Target, a DUF2190 domain-containing protein: MLTNKRILVANYVAATAIASHQLVAYGDADDQIKTGTGTAGEKLLGASTDATAAIGERADVVLLGPTPVMYGGVVTRGDRIKADAQGRAVAAAEGDVSVGEALISGAVGDIGSVFIGR

Starting antibody Fv: VH: QVQLQQSGPRLVRPSQTLSLTCAISGDSVTKLFAAWSWIRQSPSRGLEWLGRTFYFFQWTDDYAVSVKSRITVNPDTSRNQFTLQLNSVTPEDTALYYCARTGGSEYGAHHYFAYWGQGTLVTVSS VL: QSALTQPASVSGSPGQSITISCTGTSSDGGGLLFVSWYQQHPDKAPKVLLYEVSKRPSGVSSRFSGSKSGNTASLTISGLQAEDQADYHCSSFLSNNEQVFGGGTKLTVL

Folding the sequences together gives this model.
């Protein structure tokens, strides 16, 4: 039970398989999501929760607030965050579209914490 | 309790492939939050991290630039082990080889080597 | 050579405190992040003493402590004991996801 956290969660239809703690982007249709890929101009929606989703199932997505996310590289607390090719959090460079801000430092393979909020 | 047991040849000829195996007990090679590395040690270069593999959504591999063109780290889920394959070895690859697992088991930033194999001294010579 | 520099050797007498340094560069992905320290006795695998600069895994003596200032991390061993005679290695990450070790420090207990 999360009595001290305030997050906004909504669910969406998975157009690709969705792993736990993964950054997700808008899919090709309304109400759809797909895994983040880090493609230039990608519009990230948020992060999945601890649940997974197969194609066609509904997945919960954190749209606003702090949530665990798998890191794909060295991330320093305060970095703006984008996705890598596997939907993991990596530091965004100036000019990149970001989905949020890292709340803790970590490196590749860690589950860190990202405040989702564009 | 996690234990890592190494096996493989101790002598390899130049230009051949060095292959070592690290068998895992007390844990799964697919364990979330764990990464599986190979590290070698020589008098001239000390400890040298070679590469890692870990599972998140799919297998991810990271390799040291110095060996990237020659190295593969392969997980084997059916035998619960992972292997090192280093191609085209030279005498400079002579070293004591270790496998290692990171210590992280939950959320958080844990990138340290908590579990080590016993070491395998590999000599590369004619 | 390694991106992390350690002194080749240090020495101390039983009961004293000693400090081993590990200096990185700022040119390849910033300073020292996620610094860990390892003790290695002859013919043994390394054993982790500290991670994330100063955190101790369960079972590691509080005589081992760590700190970082600028681009230098330090391992301090207080109450030096004969069994502390060993090699000590620092490790950190590079921005390209490589992990790097320092050259190692041989501690002699006099």
């Amino acid at each position: 039970m999360l009595t001290n956290k305030r997050i906004l969660v909504a669910n969406y239809v998975a157009a690709t398989a969705i792993a736990s703690h993964q950054l997700v982007a808008y899919g090709d249709a309304d109400d759809q999501i797909k895994t983040g890929t880090g493609t230039a101009g990608e519009k990230l929606l948020g992060a999945s929760t601890d649940a997974t989703a197969a194609i066609g199932e509904r997945a919960d997505v954190v749209l606003l607030g702090p949530t665990p996310v798998m890191y794909g590289g060295v991330v320093t607390r305060g970095d703006r965050i984008k996705a890598d090719a596997q939907g993991r959090a990596v530091a965004a460079a100036e000019g990149d579209v970001s989905v949020g801000e890292a709340l803790i430092s970590g490196a590749v393979g860690d589950i860190g914490s990202v405040f989702i909020g564009r | 309790q996690v234990q890592l047991q190494q096996s493989g040849p101790r002598l390899v000829r130049p230009s051949q492939t060095l292959s070592l195996t690290c068998a895992i007990s007390g844990d799964s090679v697919t364990k979330l939050f764990a990464a599986w590395s190979w590290i070698r040690q020589s008098p001239s270069r000390g400890l040298e991290w070679l590469g890692r593999t870990f599972y998140f959504f799919q297998w991810t591999d990271d390799y040291a630039v110095s060996v990237k063109s020659r190295i593969t780290v392969n997980p084997d889920t059916s035998r619960n082990q992972f292997t090192l394959q280093l191609n085209s070895v030279t005498p400079e690859d002579t070293a004591l080889y270790y496998c290692a697992r990171t210590g992280g088991s939950e959320y958080g930033a844990h990138h340290y080597f908590a579990y080590w194999g016993q070491g395998t001294l590999v000599t590369v010579s004619s | 050579q390694s991106a992390l520099t350690q002194p080749a050797s240090v020495s101390g007498s039983p009961g004293q405190s000693i400090t081993i340094s590990c200096t990185g560069t700022s040119s390849d992905g910033g300073g020292l992040l996620f610094v860990s320290w390892y003790q290695q006795h002859p013919d043994k695998a390394p054993k982790v003493l500290l991670y994330e600069v100063s955190k101790r895994p369960s079972g590691v003596s509080s005589r081992f402590s760590g700190s970082k200032s600028g681009n230098t991390a330090s391992l301090t061993i207080s109450g030096l004991q004969a069994e502390d005679q060993a090699d000590y290695h620092c490790s950190s990450f590079l921005s390209n996801n490589e992990q790097v070790f320092g050259g190692g420090t041989k501690l002699t207990v006099l």

The site centers on the target stretch S105 to I111, which runs from a loop into a strand, with further contacts around A19, M70, V74 and R88. Antibody residues carry H: for heavy chain or L: for light chain and are numbered sequentially along each; target residues have no prefix. All structures and outcomes here are computed predictions, not assay measurements. Each mutant is made from, and compared with, the incumbent, the best design so far.

How does H:G108S + H:H111T compare with the starting design in affinity?

Result: It is predicted to fall far short. In CDR-H3, H:G108 forms a backbone hydrogen bond with I111, while H:H111 lies against A107, V108 and D110, hydrogen bonding to the last two. The mutant cannot be placed reliably, and either replacement could be responsible.

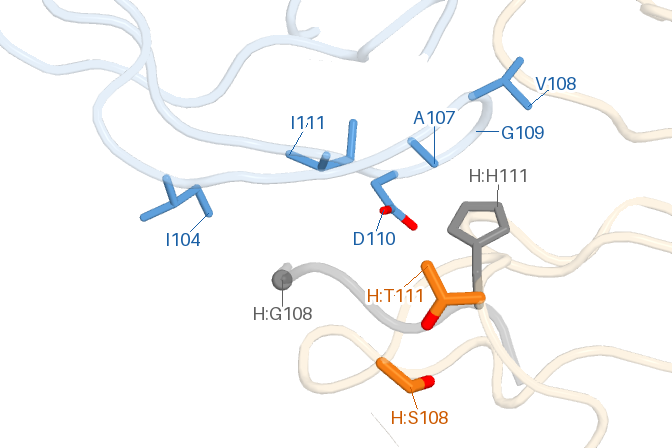
H:G108S + H:H111T laid onto the incumbent's pose near V108, D110 and I111, with old side chains gray, new ones orange and target residues blue. Here and below, any dashes link polar atoms that lie close in one sampled model; the text goes by what most predictions agree on, which may be fewer bonds.

In which direction does H:F56Y + H:F57L push binding?

Result: Sharply downward, by prediction. In CDR-H2, H:F56 rests against M70 and R88, and H:F57 against A17 and A19. Without a trustworthy pose, the effects of adding one hydroxyl and removing one ring remain unclear.

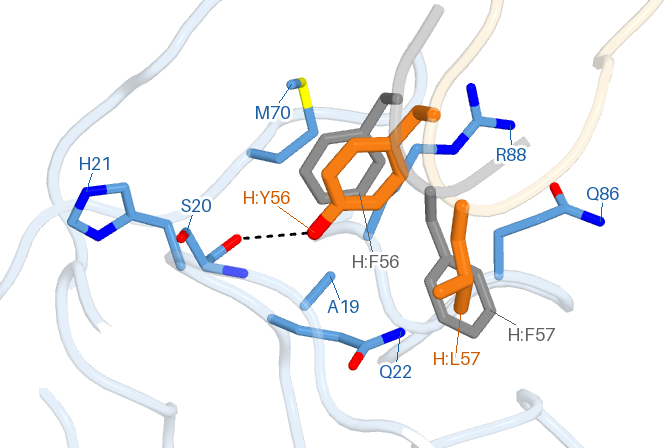
H:F56Y + H:F57L with target A19, M70 and R88.

Would H:F57Y + L:N97D make a stronger or weaker binder?

Result: Weaker, as modelled. H:F57 contacts A17 and A19, and L:N97 in CDR-L3 contacts V108. The replacements add a hydroxyl and a negative charge near nonpolar side chains, a possible cost, but the mutant's placement is uncertain.

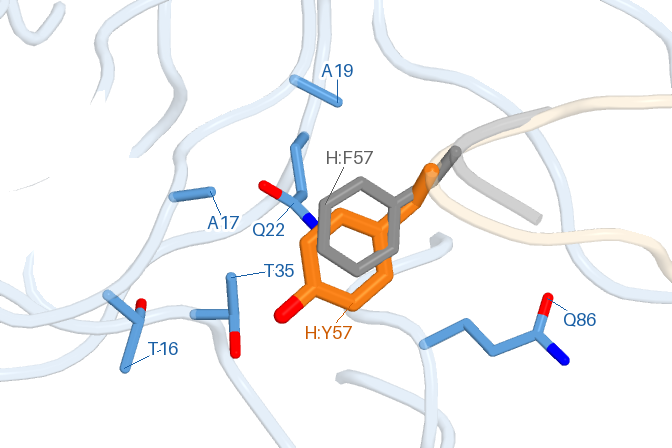
H:F57Y with target A17, A19 and Q22.

Can you predict which way H:F56I shifts affinity?

Result: Downward; computed affinity drops steeply. A branched isoleucine may be unable to cover M70 and R88 as the flat ring does, though no dependable pose confirms this.

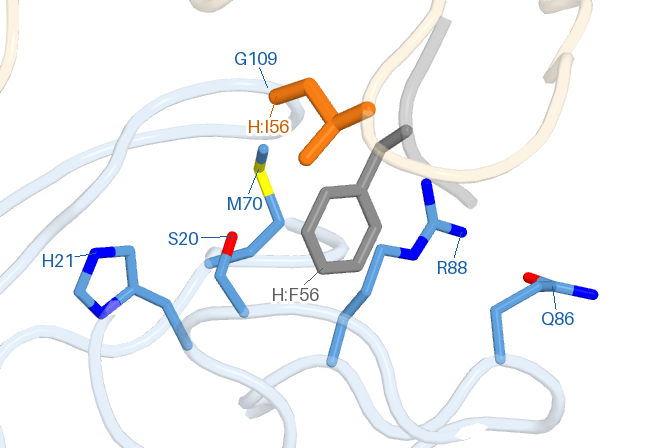
H:F56I laid onto the incumbent's pose near M70 and R88.

Is H:F57N + L:F93I worth pursuing for binding?

Result: Yes, it is predicted to bind better and becomes the incumbent. H:N57 gives up A17, keeps A19 and hydrogen bonds to the S20 backbone, which a phenylalanine side chain cannot do. In CDR-L3, L:I93 keeps A107 but loses V74. Elsewhere, H:Y107 gains a backbone hydrogen bond with I111, while the bonds from H:T60 to R88 and H:H111 to D110 disappear. The S20 bond plausibly helps, but neither replacement is tested alone.

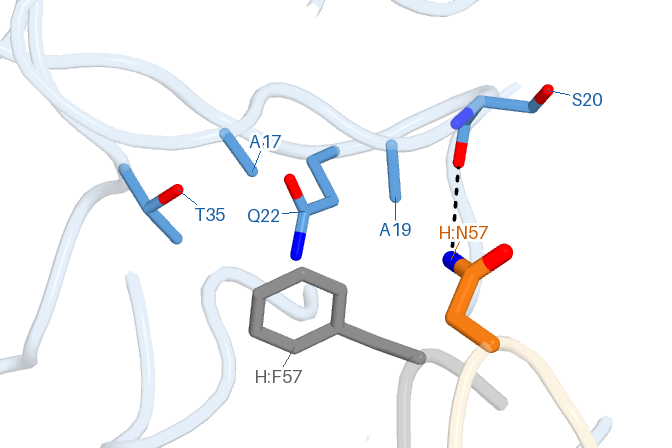
H:F57N with target A17, A19 and S20.

How does L:N97T measure up to the incumbent?

Result: Its predicted affinity is far lower. In this incumbent, L:N97 both touches V108 and hydrogen bonds to the G72 backbone. Threonine's shorter reach may break that bond, although the mutant has no reliable pose.

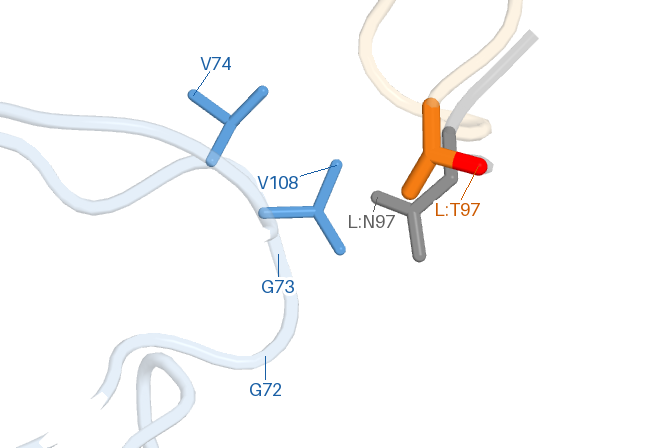
L:N97T with target G72 and V108.

Which way does H:R52W + L:N97L move binding?

Result: Far downward in the calculation. H:R52 in CDR-H2 only grazes V108, and a bulky tryptophan may fit poorly there. Leucine also lacks the amide with which L:N97 bonds to G72. The modelled complex is too uncertain to distinguish these explanations.

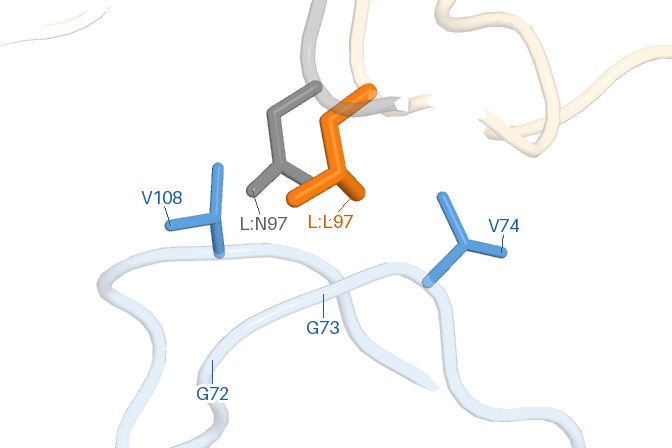
L:N97L laid onto the incumbent's pose near G72, G73 and V108.

Would you call H:A109I + L:N97L stronger or weaker?

Result: Neither; predicted binding is comparable, and the incumbent stays. In CDR-H3, H:I109 retains alanine's backbone hydrogen bond to D110 and adds packing and a backbone bond with G109. L:L97 keeps V108 but trades the G72 bond for contact with G73. Meanwhile H:T60 bonds to R88, L:F34 reaches V74, and H:H111 leaves A107. Gains and losses may cancel.

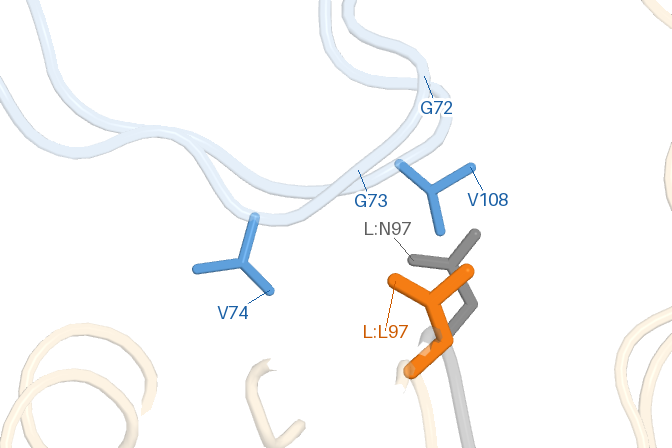
L:N97L with target G72, G73 and V108.

What shift in affinity do you expect from H:A109I alone?

Result: Upward; predicted affinity rises, and the replacement is carried forward. Isoleucine keeps the backbone bond to D110 and settles against G109, where the absence of a side chain probably leaves room for it. H:Q58 gains a hydrogen bond to Q86, and H:H111 loses contact with A107. By inference, L:N97L offsets this benefit in the preceding mutant.

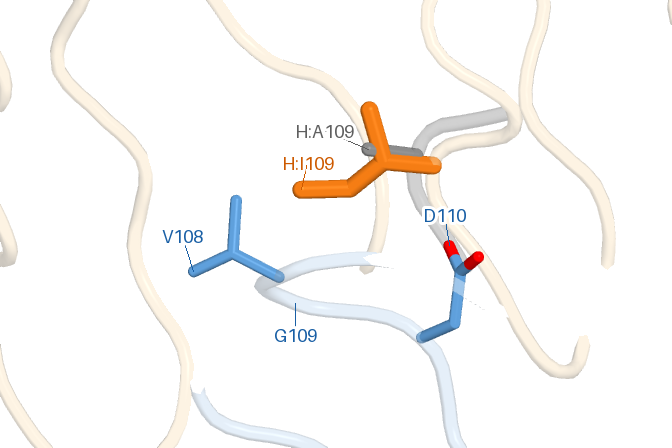
H:A109I with target V108, G109 and D110.

Does L:F34T + L:N97T merit pursuing?

Result: No, it is expected to bind worse. In CDR-L1, L:F34 covers G106 and A107, whereas the smaller threonine just brushes A107. L:T97 keeps V108 without the G72 bond, and L:I93 loses A107. The light chain's hold on these target loops appears to loosen.

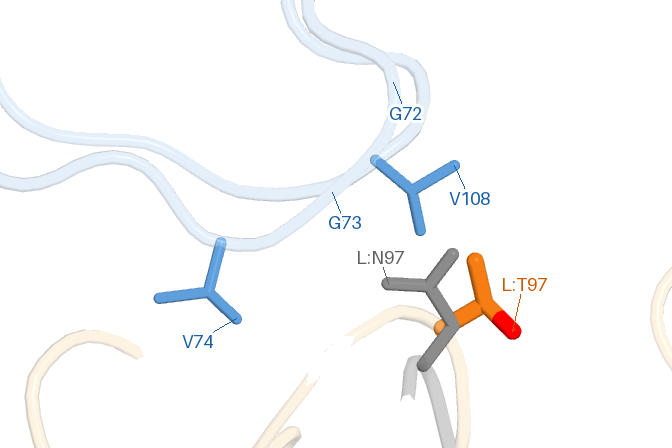
L:N97T with target G72, V74 and V108.

How does H:F33S + L:N97K compare with the incumbent?

Result: It falls short in predicted affinity. In CDR-H1, H:S33 still contacts I111, now joined by H:L32, while H:F56 exchanges I111 for R88. L:K97 keeps V108, loses the G72 bond and brings a positive charge near R88, possibly repelling it. The hydrogen bonds from H:N57 to S20 and H:Q58 to Q86 also vanish, so no single cause stands out.

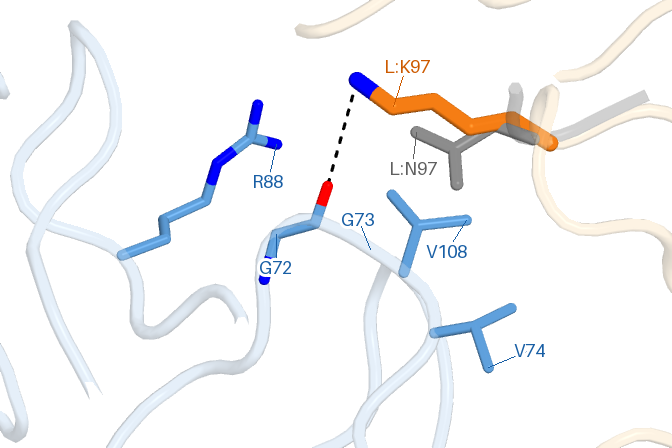
L:N97K with target G72, R88 and V108.

Where does H:F56Y push binding?

Result: Nowhere much; the prediction stays about level, and phenylalanine is retained. Tyrosine keeps the ring's contact with M70 but loses I111. Its tolerance here casts suspicion on H:F57L in the earlier pair, although the surrounding design has changed.

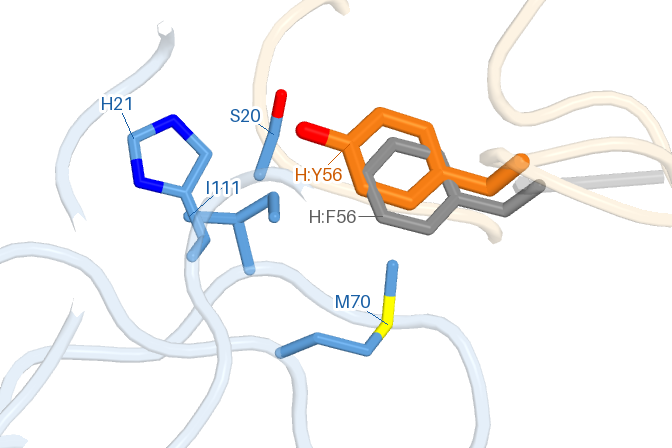
H:F56Y with target M70 and I111.

With H:F56D + L:F34L, is the binder stronger or weaker?

Result: Weaker, by prediction. H:D56 loses I111 and scarcely reaches M70, consistent with a short, charged side chain suiting this nonpolar patch poorly. The bond from H:N57 to S20 also goes. L:L34 preserves contact with G106 and A107, making the aspartate the likelier cause, though it is not isolated.

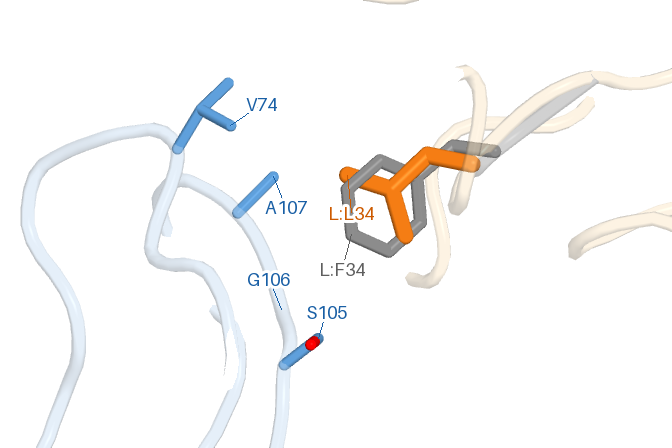
L:F34L with target G106 and A107.

Which way would you predict H:G108R + H:H110K to shift affinity?

Result: Upward in the model, and both replacements join the incumbent. H:G108 only skims G109, D110 and I111, whereas arginine lies against D110 and forms a salt bridge. H:K110 loses histidine's backbone hydrogen bond to D110 and hardly touches it. H:Y107 gains packing with I111, while H:Q58 loses its Q86 bond. Charge pairing is a plausible explanation, but the credit belongs to the pair.

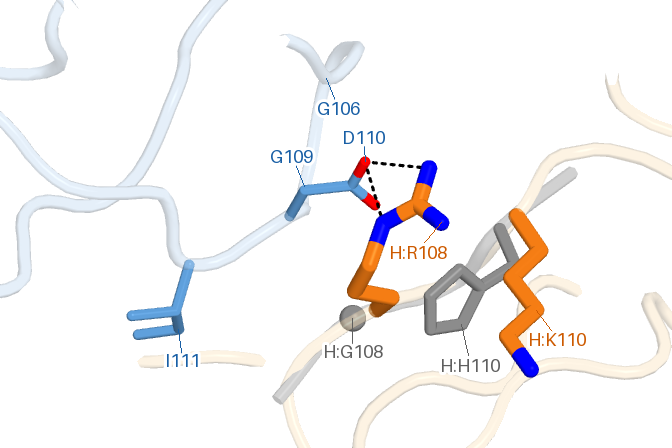
H:G108R + H:H110K with target G109, D110 and I111.

Is L:N97K worth pursuing on its own?

Result: No, computed binding is worse. Lysine maintains contact with V108 but forfeits the G72 hydrogen bond and sits near the similarly charged R88. Both effects may contribute.

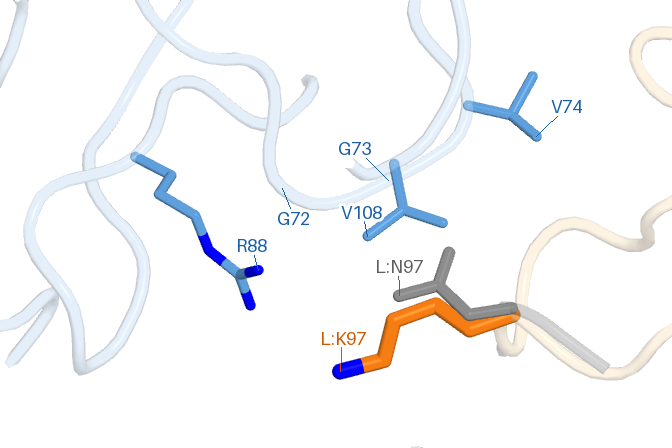
L:N97K with target G72, R88 and V108.

How does L:S95K compare with the incumbent in affinity?

Result: The predictions match closely, and serine stays. Either side chain at this CDR-L3 position merely brushes V74, so there is probably little to gain or lose.

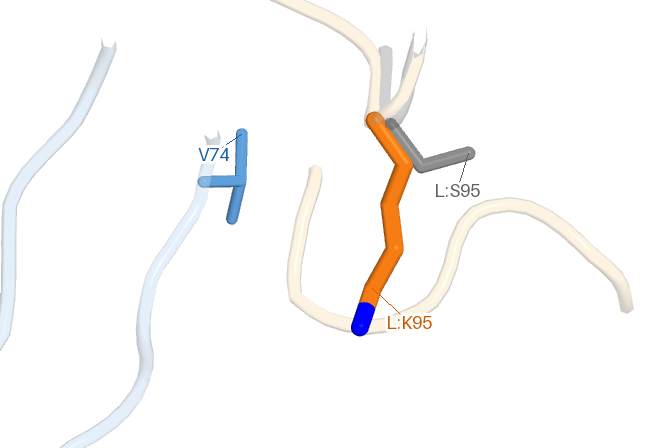
L:S95K with target V74.

The best design overall carries H:F57N + H:G108R + H:A109I + H:H110K + L:F93I. It is predicted to bind far better than the start, with moderate confidence in its modelled interface.

Its sequence: VH: QVQLQQSGPRLVRPSQTLSLTCAISGDSVTKLFAAWSWIRQSPSRGLEWLGRTFYFNQWTDDYAVSVKSRITVNPDTSRNQFTLQLNSVTPEDTALYYCARTGGSEYRIKHYFAYWGQGTLVTVSS VL: QSALTQPASVSGSPGQSITISCTGTSSDGGGLLFVSWYQQHPDKAPKVLLYEVSKRPSGVSSRFSGSKSGNTASLTISGLQAEDQADYHCSSILSNNEQVFGGGTKLTVL

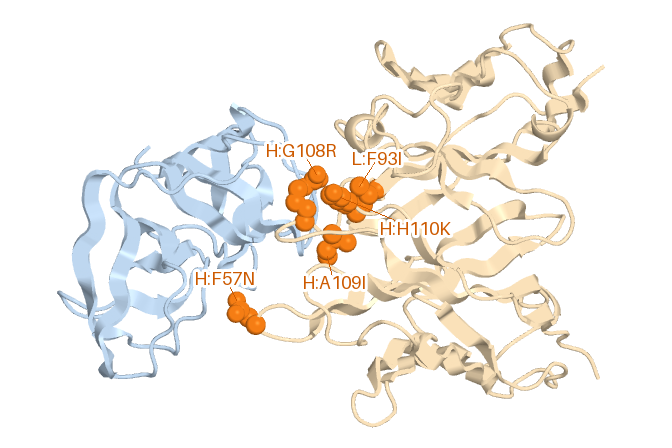
The whole final complex, with the target pale blue, the binder pale orange and side chains that differ from the start as orange spheres.

What does this target want from a binder? The predictions favor a CDR-H3 that follows V108 to I111, with H:H111 bonding to the V108 backbone and H:Y107 pairing backbones with I111. Isoleucine at H:109, covering G109, is the one gain shown in isolation. Arginine at H:108, facing D110, is favored together with lysine at H:110.

Around that core, they favor an aromatic ring at H:56 against M70 and small amides that reach the target backbone: L:N97 at G72, and H:N57 at S20, the latter introduced alongside L:I93 at A107. H:F33 on I111, H:F54 on G109, and L:F34 across V74 and S105 to A107 complete the nonpolar contacts.

The predictions argue against removing the ring at H:56 or combining H:G108S with H:H111T. They also discourage replacing L:N97: no mutant that does so improves on its incumbent, and lysine there puts a positive charge beside R88.